# Mutating a nanobody against a cupin domain-containing protein

The target is a cupin domain-containing protein from Actinomycetes.

Target sequence: MTTDATTPFALLGAFVQLREGGAIDASTKRPGPDDAGLWTMGAFRADSDKAVHADVWECHFGGDEVLYALSGVFHIHLRDDTDAAEPAATLTPGACYLVPQGRWHRLTVAEPGELLSISPRTGTRHEPVSGAVRG

Starting nanobody, numbered sequentially along the chain: QVQLVESGGGLVQAGGTLKLSCAASGSTDDIILMAWYRQAPGKQRELVASITDDGTTKYADSVKGRFTISKDNAENTLYLRMNSLKPEDTAVYYCKAEVLWGTSFREYWGQGTQVTVSS

Predicted starting complex, target first:
């Protein structure tokens, strides 16, 4: 790593790349196809279900995902529990949830807030909640 | 959701020019990068060129100086102008859009358009 880590930066609106070999860098510029690390960490404001794309199931075949609530309250839904009316987990401030590789999931927003995640760059698939849509 | 439709492919003589288009529709405001990839028979899909939402471009070494990527933001249309075409440029060309939703990078692909360069 060649970056001097003594300068704090705002995580909201930044992309932190966790690279092969342990290098870490951050930028407010969105990564191109060859610039992303193995994992990307970011944080964002989520004011509504739209902001977390609650109408889409997501699955990371490239690895596990970390979700962390900085503020607000978020519900985590798992698709393989398909007849459950209630979320699989509720994420409150200071709480962390690990989404296993290969698990279809989606989020909904119970109270607006800020969410941090660490997500694998590759292998992500998504499907509409109400059925298949050709994209 | 984002839909991508490519056009402009065809048969062209070596040394010729083609311009590919990719029309994007749907939730296009969340697009952070668009790109052209190509796949020749028996080969893996490879990046040809990309353009970020701030206009930064990137090209594969094999096409640098011959191909130009551009985007019309008002029309949500991605272009690839291909000059000095060679038989090795023969491939199906795919449009890709990357969308950042929350912290999730999602990708959408078009169906592809065939480019065939004859000697």
């Amino acid at each position: 790593m060649t970056t001097d880590a003594t300068t704090p930066f705002a995580l909201l609106g930044a992309f932190v790349q966790l690279r092969e070999g342990g290098a870490i860098d951050a930028s407010t510029k969105r990564p191109g196809p060859d610039d992303a690390g193995l994992w990307t960490m970011g944080a964002f404001r989520a004011d509504s279900d739209k902001a977390v794309h609650a109408d889409v199931w997501e699955c990371h075949f490239g690895g596990d995902e970390v979700l962390y609530a900085l503020s607000g309250v978020f519900h985590i839904h798992l698709r393989d529990d398909t007849d459950a009316a209630e979320p699989a987990a509720t994420l409150t401030p200071g709480a962390c949830y690990l989404v296993p590789q290969g698990r279809w999931h989606r989020l909904t927003v119970a109270e607006p807030g800020e969410l941090l995640s660490i997500s694998p760059r590759t292998g992500t698939r998504h499907e509409p909640v109400s059925g298949a849509v050709r994209g | 959701q984002v839909q991508l439709v490519e056009s402009g492919g065809g048969l062209v003589q070596a040394g010729g020019t083609l311009k590919l288009s990719c029309a994007a529709s749907g939730s296009t405001d969340d697009i952070i990068l668009m790109a052209w990839y190509r796949q020749a028979p028996g080969k893996q899909r490879e990046l040809v060129a990309s353009i970020t939402d701030d206009g930064t471009t990137k090209y594969a070494d094999s096409v640098k100086g011959r191909f130009t990527i551009s985007k019309d933001n008002a029309e949500n249309t991605l272009y690839l102008r291909m000059n000095s075409l060679k038989p090795e440029d023969t491939a199906v060309y795919y449009c890709k859009a990357e969308v950042l939703w929350g912290t999730s990078f999602r990708e959408y692909w078009g169906q592809g358009t065939q480019v065939t360069v004859s000697s």

All structures and changes in binding described here are computational predictions, and none has been confirmed by measurement.

## Round 1: I32F

What verdict would you give I32F, in the binder's CDR1? Unfavourable; predicted binding goes down.

In the starting design, binder I32 rests against target R30. Phenylalanine keeps the position hydrophobic but adds a broad, rigid ring that may be hard to fit there. The variant cannot be placed reliably on the target, so this reason is only an inference. The starting design remains the current lead.

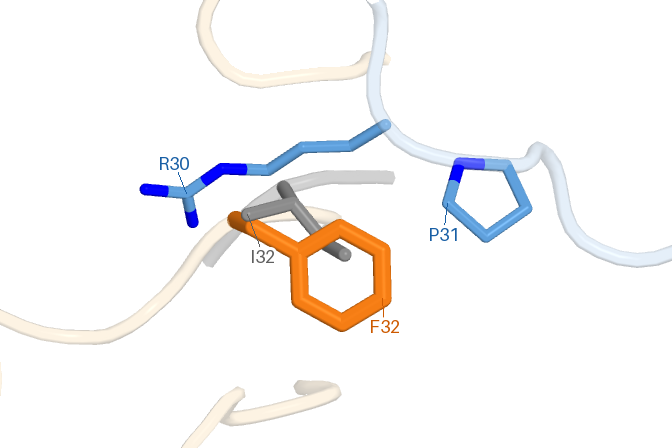
I32F near target R30 and P31, with the old side chain in gray, the new one in orange and target residues in blue. Here and below, any dashes link polar atoms that lie close in one sampled model; the description keeps to bonds found in a majority of the models.

## Round 2: L100F

Does L100F, in CDR3, leave the nanobody binding better or worse than the current lead? Worse, according to the prediction.

Binder L100 lies against target F15. An aromatic ring seems a reasonable partner for another, yet no dependable binding arrangement emerges in this sequence background. The contacts do not explain why, and leucine stays.

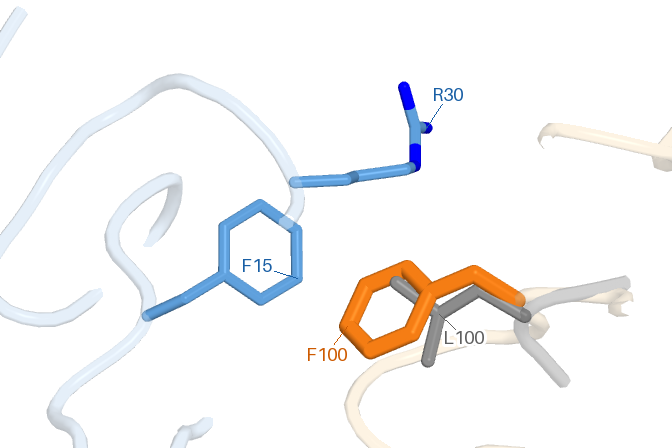
L100F with target F15 and R30.

## Round 3: W101T/F105T

How does the CDR3 pair W101T/F105T look for binding? Poor; modelled binding deteriorates.

Binder W101 leans on target H53 and V56, while binder F105 meets target P31 and R121. Small, polar threonines cannot cover as much surface as these rings, and the variant's position on the target is uncertain. Lost packing is a likely cause, but the pair does not show how much each mutation costs. Both are dropped.

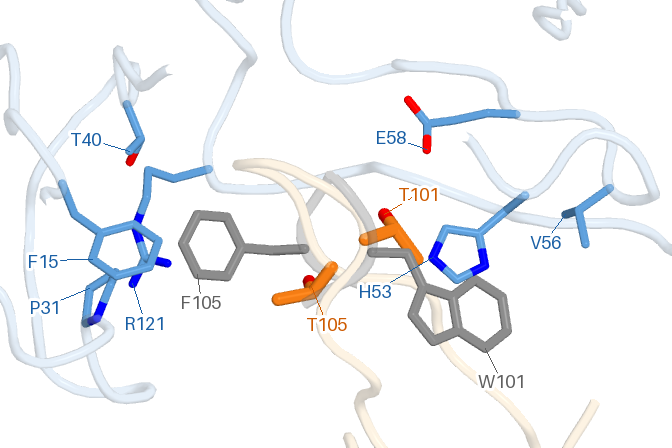
W101T/F105T with target residues including P31, H53, V56 and R121.

## Round 4: W101Y

Could you say whether the nanobody attaches better after the milder mutation W101Y? No, it is predicted to attach less well.

Tyrosine is aromatic, but it has a smaller ring system than tryptophan and ends in a hydroxyl. No trustworthy complex is obtained, which suggests that aromatic character alone cannot replace the fit of W101 against target H53 and V56. Tryptophan is kept.

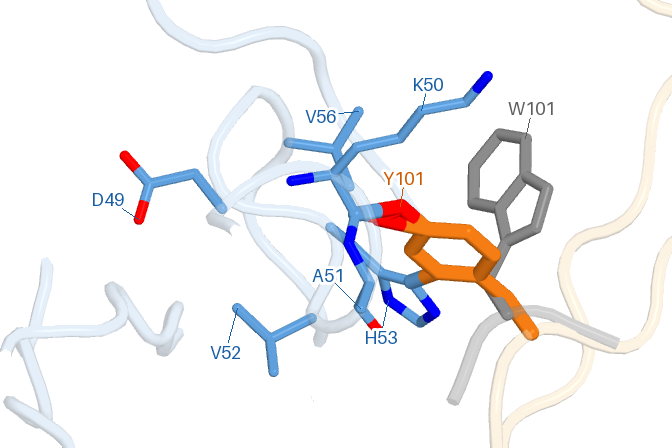
W101Y with target residues including A51, V52, H53 and V56.

## Round 5: W101Q

What is your verdict on W101Q? Unfavourable; computed binding falls.

Glutamine can donate a hydrogen bond, as tryptophan can, but it offers target H53 and V56 no broad ring face. Its placement is again unresolved. Together with the tyrosine result, this points to tryptophan's size and shape as the useful features, and the current lead is unchanged.

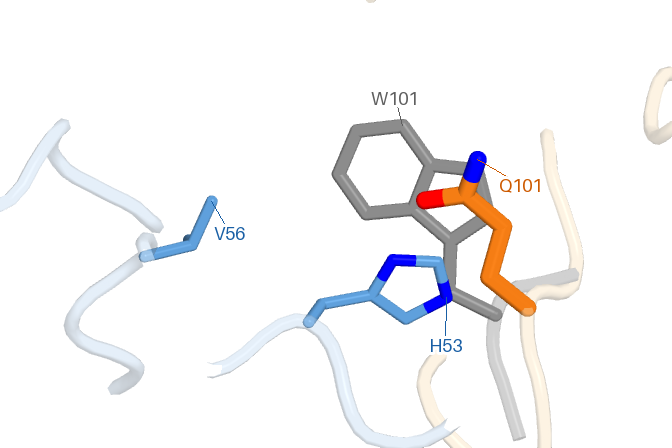
W101Q with target H53 and V56.

## Round 6: L100D

Does the nanobody gain or lose ground with L100D? It loses ground; binding is worse in the model.

Aspartate puts a short, charged side chain where leucine touches the nonpolar ring of target F15. Shielding that charge from water would be costly, even with target R30 nearby. No convincing complex is available to check this explanation, and the mutation is discarded.

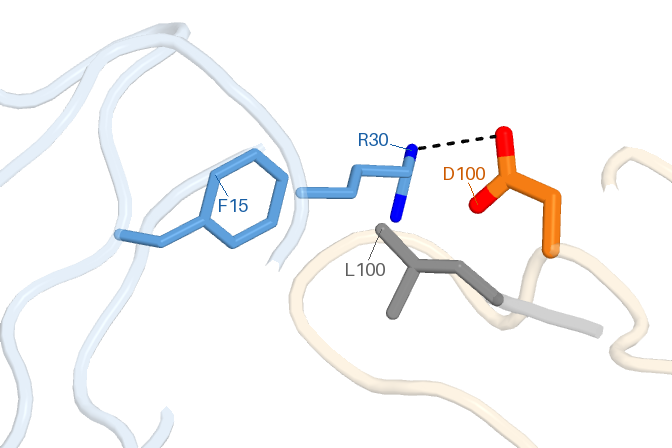
L100D with target F15 and R30.

## Round 7: T103F

How does T103F, further along CDR3, look? Poor; expected binding weakens.

Binder T103 sits close against target G42 and hydrogen-bonds to target S117. Phenylalanine removes the hydroxyl and demands much more room. Either change could explain why the variant finds no well-defined position on the target. Threonine stays.

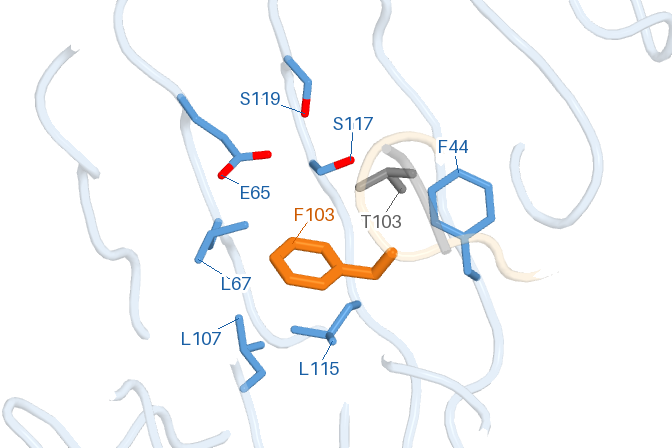
T103F with target residues including F44, L115, S117 and S119.

## Round 8: T52S/G102R

Would you say the nanobody attaches better with T52S/G102R, in CDR2 and CDR3 respectively? Yes, it is predicted to attach better.

Binder position 52 makes no consistent target contact as either threonine or serine. Binder G102 only grazes target F44 and H53, whereas R102 lies against target F44 and V52 and hydrogen-bonds to the backbone of target A51. Arginine suits such a site because its long stem can pack while its tip donates hydrogen bonds.

Elsewhere, binder I32 gains contact with target G32 and P33, and binder W101 with target V52. Binder T103 loses target G42, and binder F105 loses target P31. The arginine contacts are suggestive, but neither mutation is tested alone, so the credit belongs to the pair. Both enter the current lead.

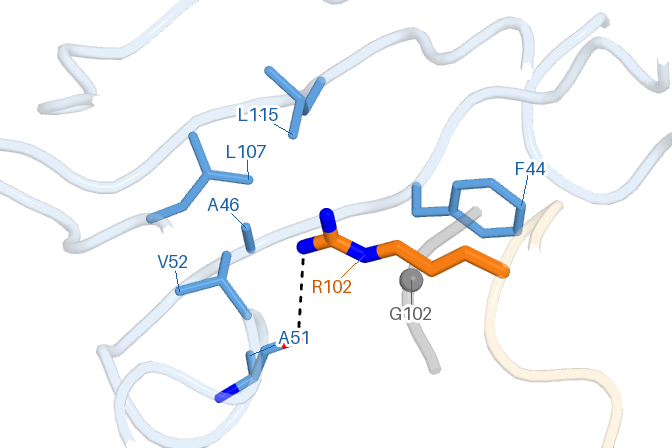
G102R with target residues including F44, A51 and V52.

## Round 9: L100E

What verdict does L100E deserve on this new background? Strongly unfavourable; predicted binding drops a long way.

Binder L100 now touches target R30 and P31 as well as F15. Glutamate might in principle pair with that arginine, but no reliable complex results. As with aspartate, the likely problem is a charge placed where nonpolar packing is needed. It is not carried forward.

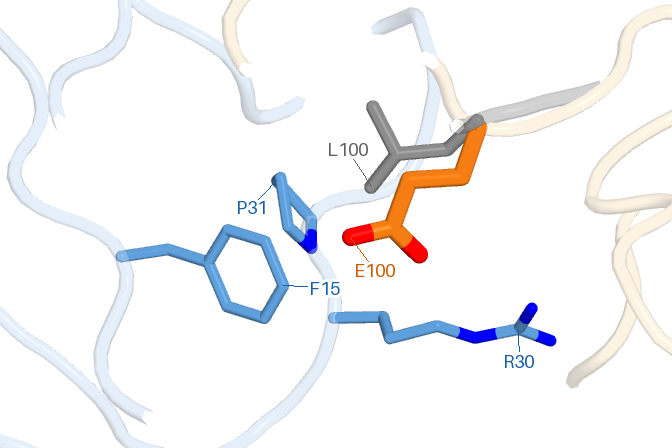
L100E laid onto the earlier design's pose, with target F15, R30 and P31.

## Round 10: L100F

Does L100F, tried now alongside binder S52 and R102, leave the nanobody holding the target more or less tightly than the current lead? More tightly, by the prediction.

Binder F100 touches the same target residues as leucine did: F15, R30 and P31. Its wider face may fill this space more fully. Binder S52 gains contact with target P33, and binder T103 and F105 recover target G42 and P31, respectively. Meanwhile, binder I32 loses target G32, and binder R102 loses target V52.

The same mutation fares worse in round 2, so its value depends on the rest of the binder. Perhaps T52S/G102R seats the loop in a way that accommodates the ring. F100 joins the current lead.

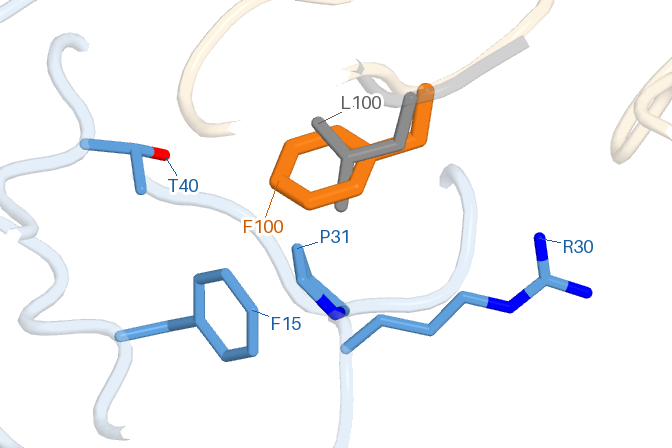
L100F with target F15, R30, P31 and T40.

## Round 11: Y108S

How does Y108S, at the end of CDR3, look for binding? Poor; computed binding declines.

Binder Y108 both hydrogen-bonds to target H126 and rests against it. Serine keeps a hydroxyl but scarcely reaches the histidine. The neighbouring binder E107 also loses its packing and backbone hydrogen bond with target G123, and binder S52 loses target P33, although binder I32 regains target R30. Tyrosine's reach seems to help secure this end of the loop, and it is retained.

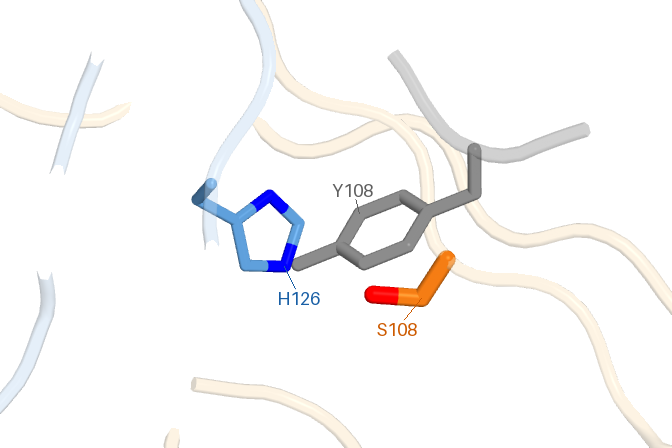
Y108S with target H126.

## Round 12: I32D

Can you say whether I32D helps the nanobody attach? Yes, attachment is predicted to improve.

In the current lead, binder I32 touches target P33. Aspartate preserves that contact and adds a salt bridge to target R30. Binder R106 also comes against target H53, while binder S52 loses target P33. Compared with the phenylalanine of round 1, tried on a different background, a compact acid appears better suited to this spot beside a positive charge. D32 is carried forward.

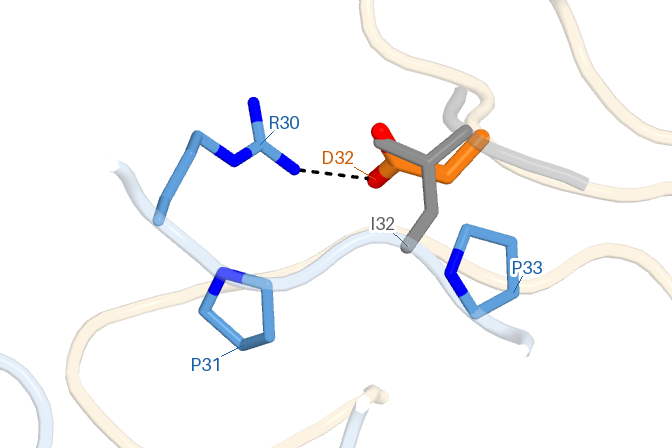
I32D with target R30, P31 and P33.

## Round 13: F100L

What verdict would you give F100L, which restores the original leucine? Strongly unfavourable; modelled binding goes sharply down.

Leucine keeps contact with target F15 but lets go of R30 and P31, and the nanobody shifts. Binder D32, L33 and E98 now press against target R30. However, binder D32 loses target P33, and hydrogen bonds disappear between binder R102 and the target A51 backbone, and between binder T103 and target S119. In this background, the ring appears to hold the wider interface in place. F100 stays.

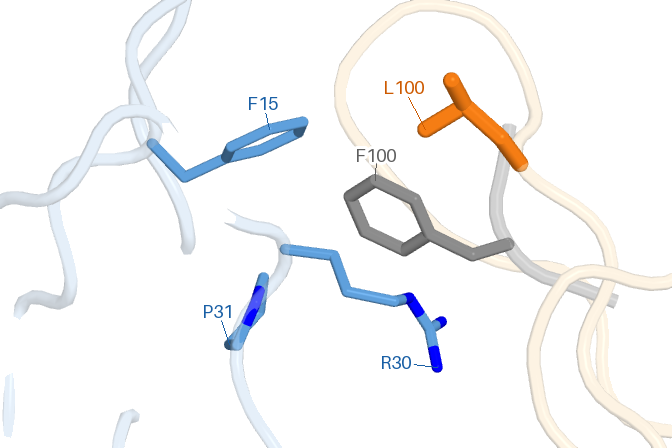
F100L with target F15, R30 and P31.

## Round 14: F100Y

Is the nanobody better or worse off with F100Y? Far worse, in predicted binding.

Tyrosine adds only a hydroxyl to the ring that nestles among target F15, R30 and P31, yet the variant has no credible placement. The hydroxyl may crowd the site or be buried without a partner. That would fit the poor results for acids here, and the current lead keeps phenylalanine.

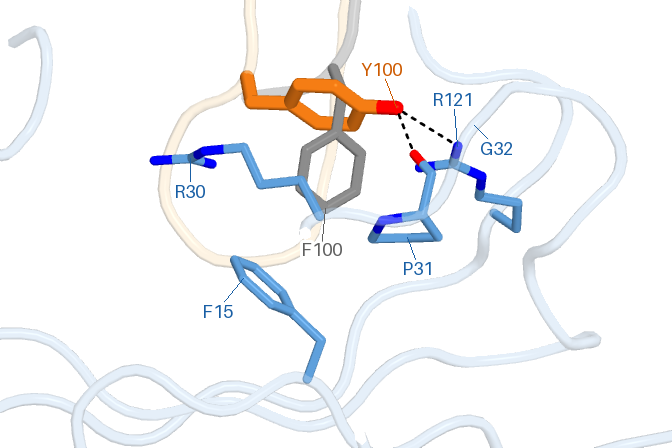
F100Y with target residues including F15, R30 and P31.

## Round 15: E98V

How does E98V, near the start of CDR3, look? Very poor; expected binding deteriorates greatly.

Binder E98 forms a salt bridge with target R121. Valine is shorter and uncharged, so it cannot maintain that pairing, and the model no longer settles on a clear complex. The bridge is probably an important anchor, though valine could also disturb the loop. Glutamate is kept.

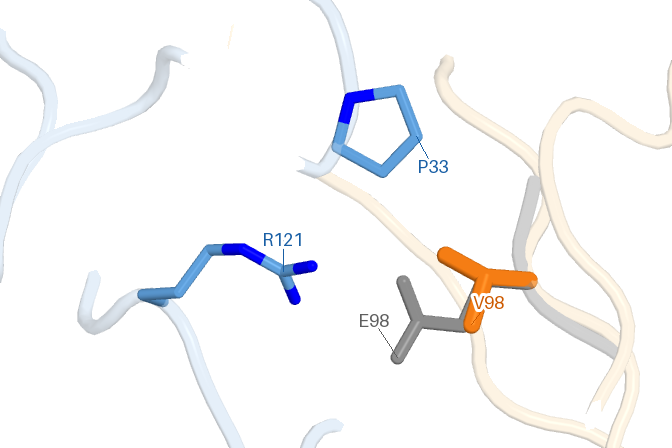
E98V laid onto the earlier design's pose, with target P33 and R121.

## What this target wants from a binder

The best design is the lead from round 12, carrying I32D/T52S/L100F/G102R. It is predicted to bind far better than the starting nanobody, with moderate confidence in the modelled interface.

Final sequence: QVQLVESGGGLVQAGGTLKLSCAASGSTDDIDLMAWYRQAPGKQRELVASISDDGTTKYADSVKGRFTISKDNAENTLYLRMNSLKPEDTAVYYCKAEVFWRTSFREYWGQGTQVTVSS

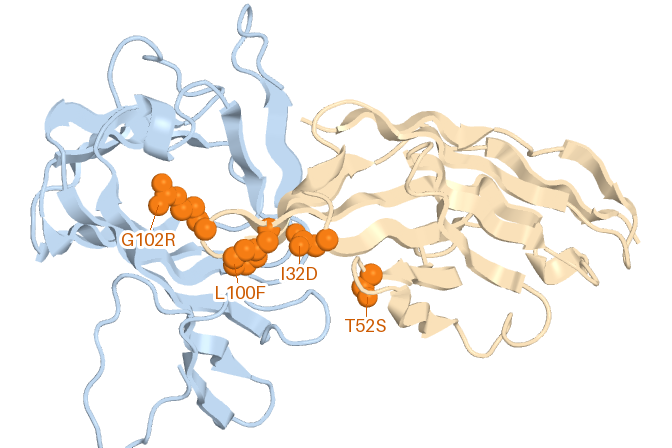
The final complex, with the target in pale blue, the binder in pale orange and side chains that differ from the start as orange spheres.

The predictions favour an interface carried mostly by CDR3, with specific aromatic side chains. Binder F100 fits target F15, R30 and P31, though its advantage appears only after T52S/G102R. Binder W101 suits target H53, and binder Y108 reaches target H126. Binder F105 covers target P31, G32, P33, A36 and R121, but is never mutated alone.

They also favour well-placed polar groups: acids at binder positions 32 and 98 for target R30 and R121, and a small hydroxyl-bearing residue at 103 for target S117 and S119. Binder R102, introduced together with S52, spans target F44 and the A51 backbone. Further modelled salt bridges, untested by mutation, join binder K58, R106 and E107 to target D34, E58 and R125, respectively.

The predictions argue against acids or tyrosine at binder position 100, or a return to leucine there in the final design. They likewise discourage phenylalanine at 32 or 103, smaller side chains at 101 or 108, and removing the charge at 98.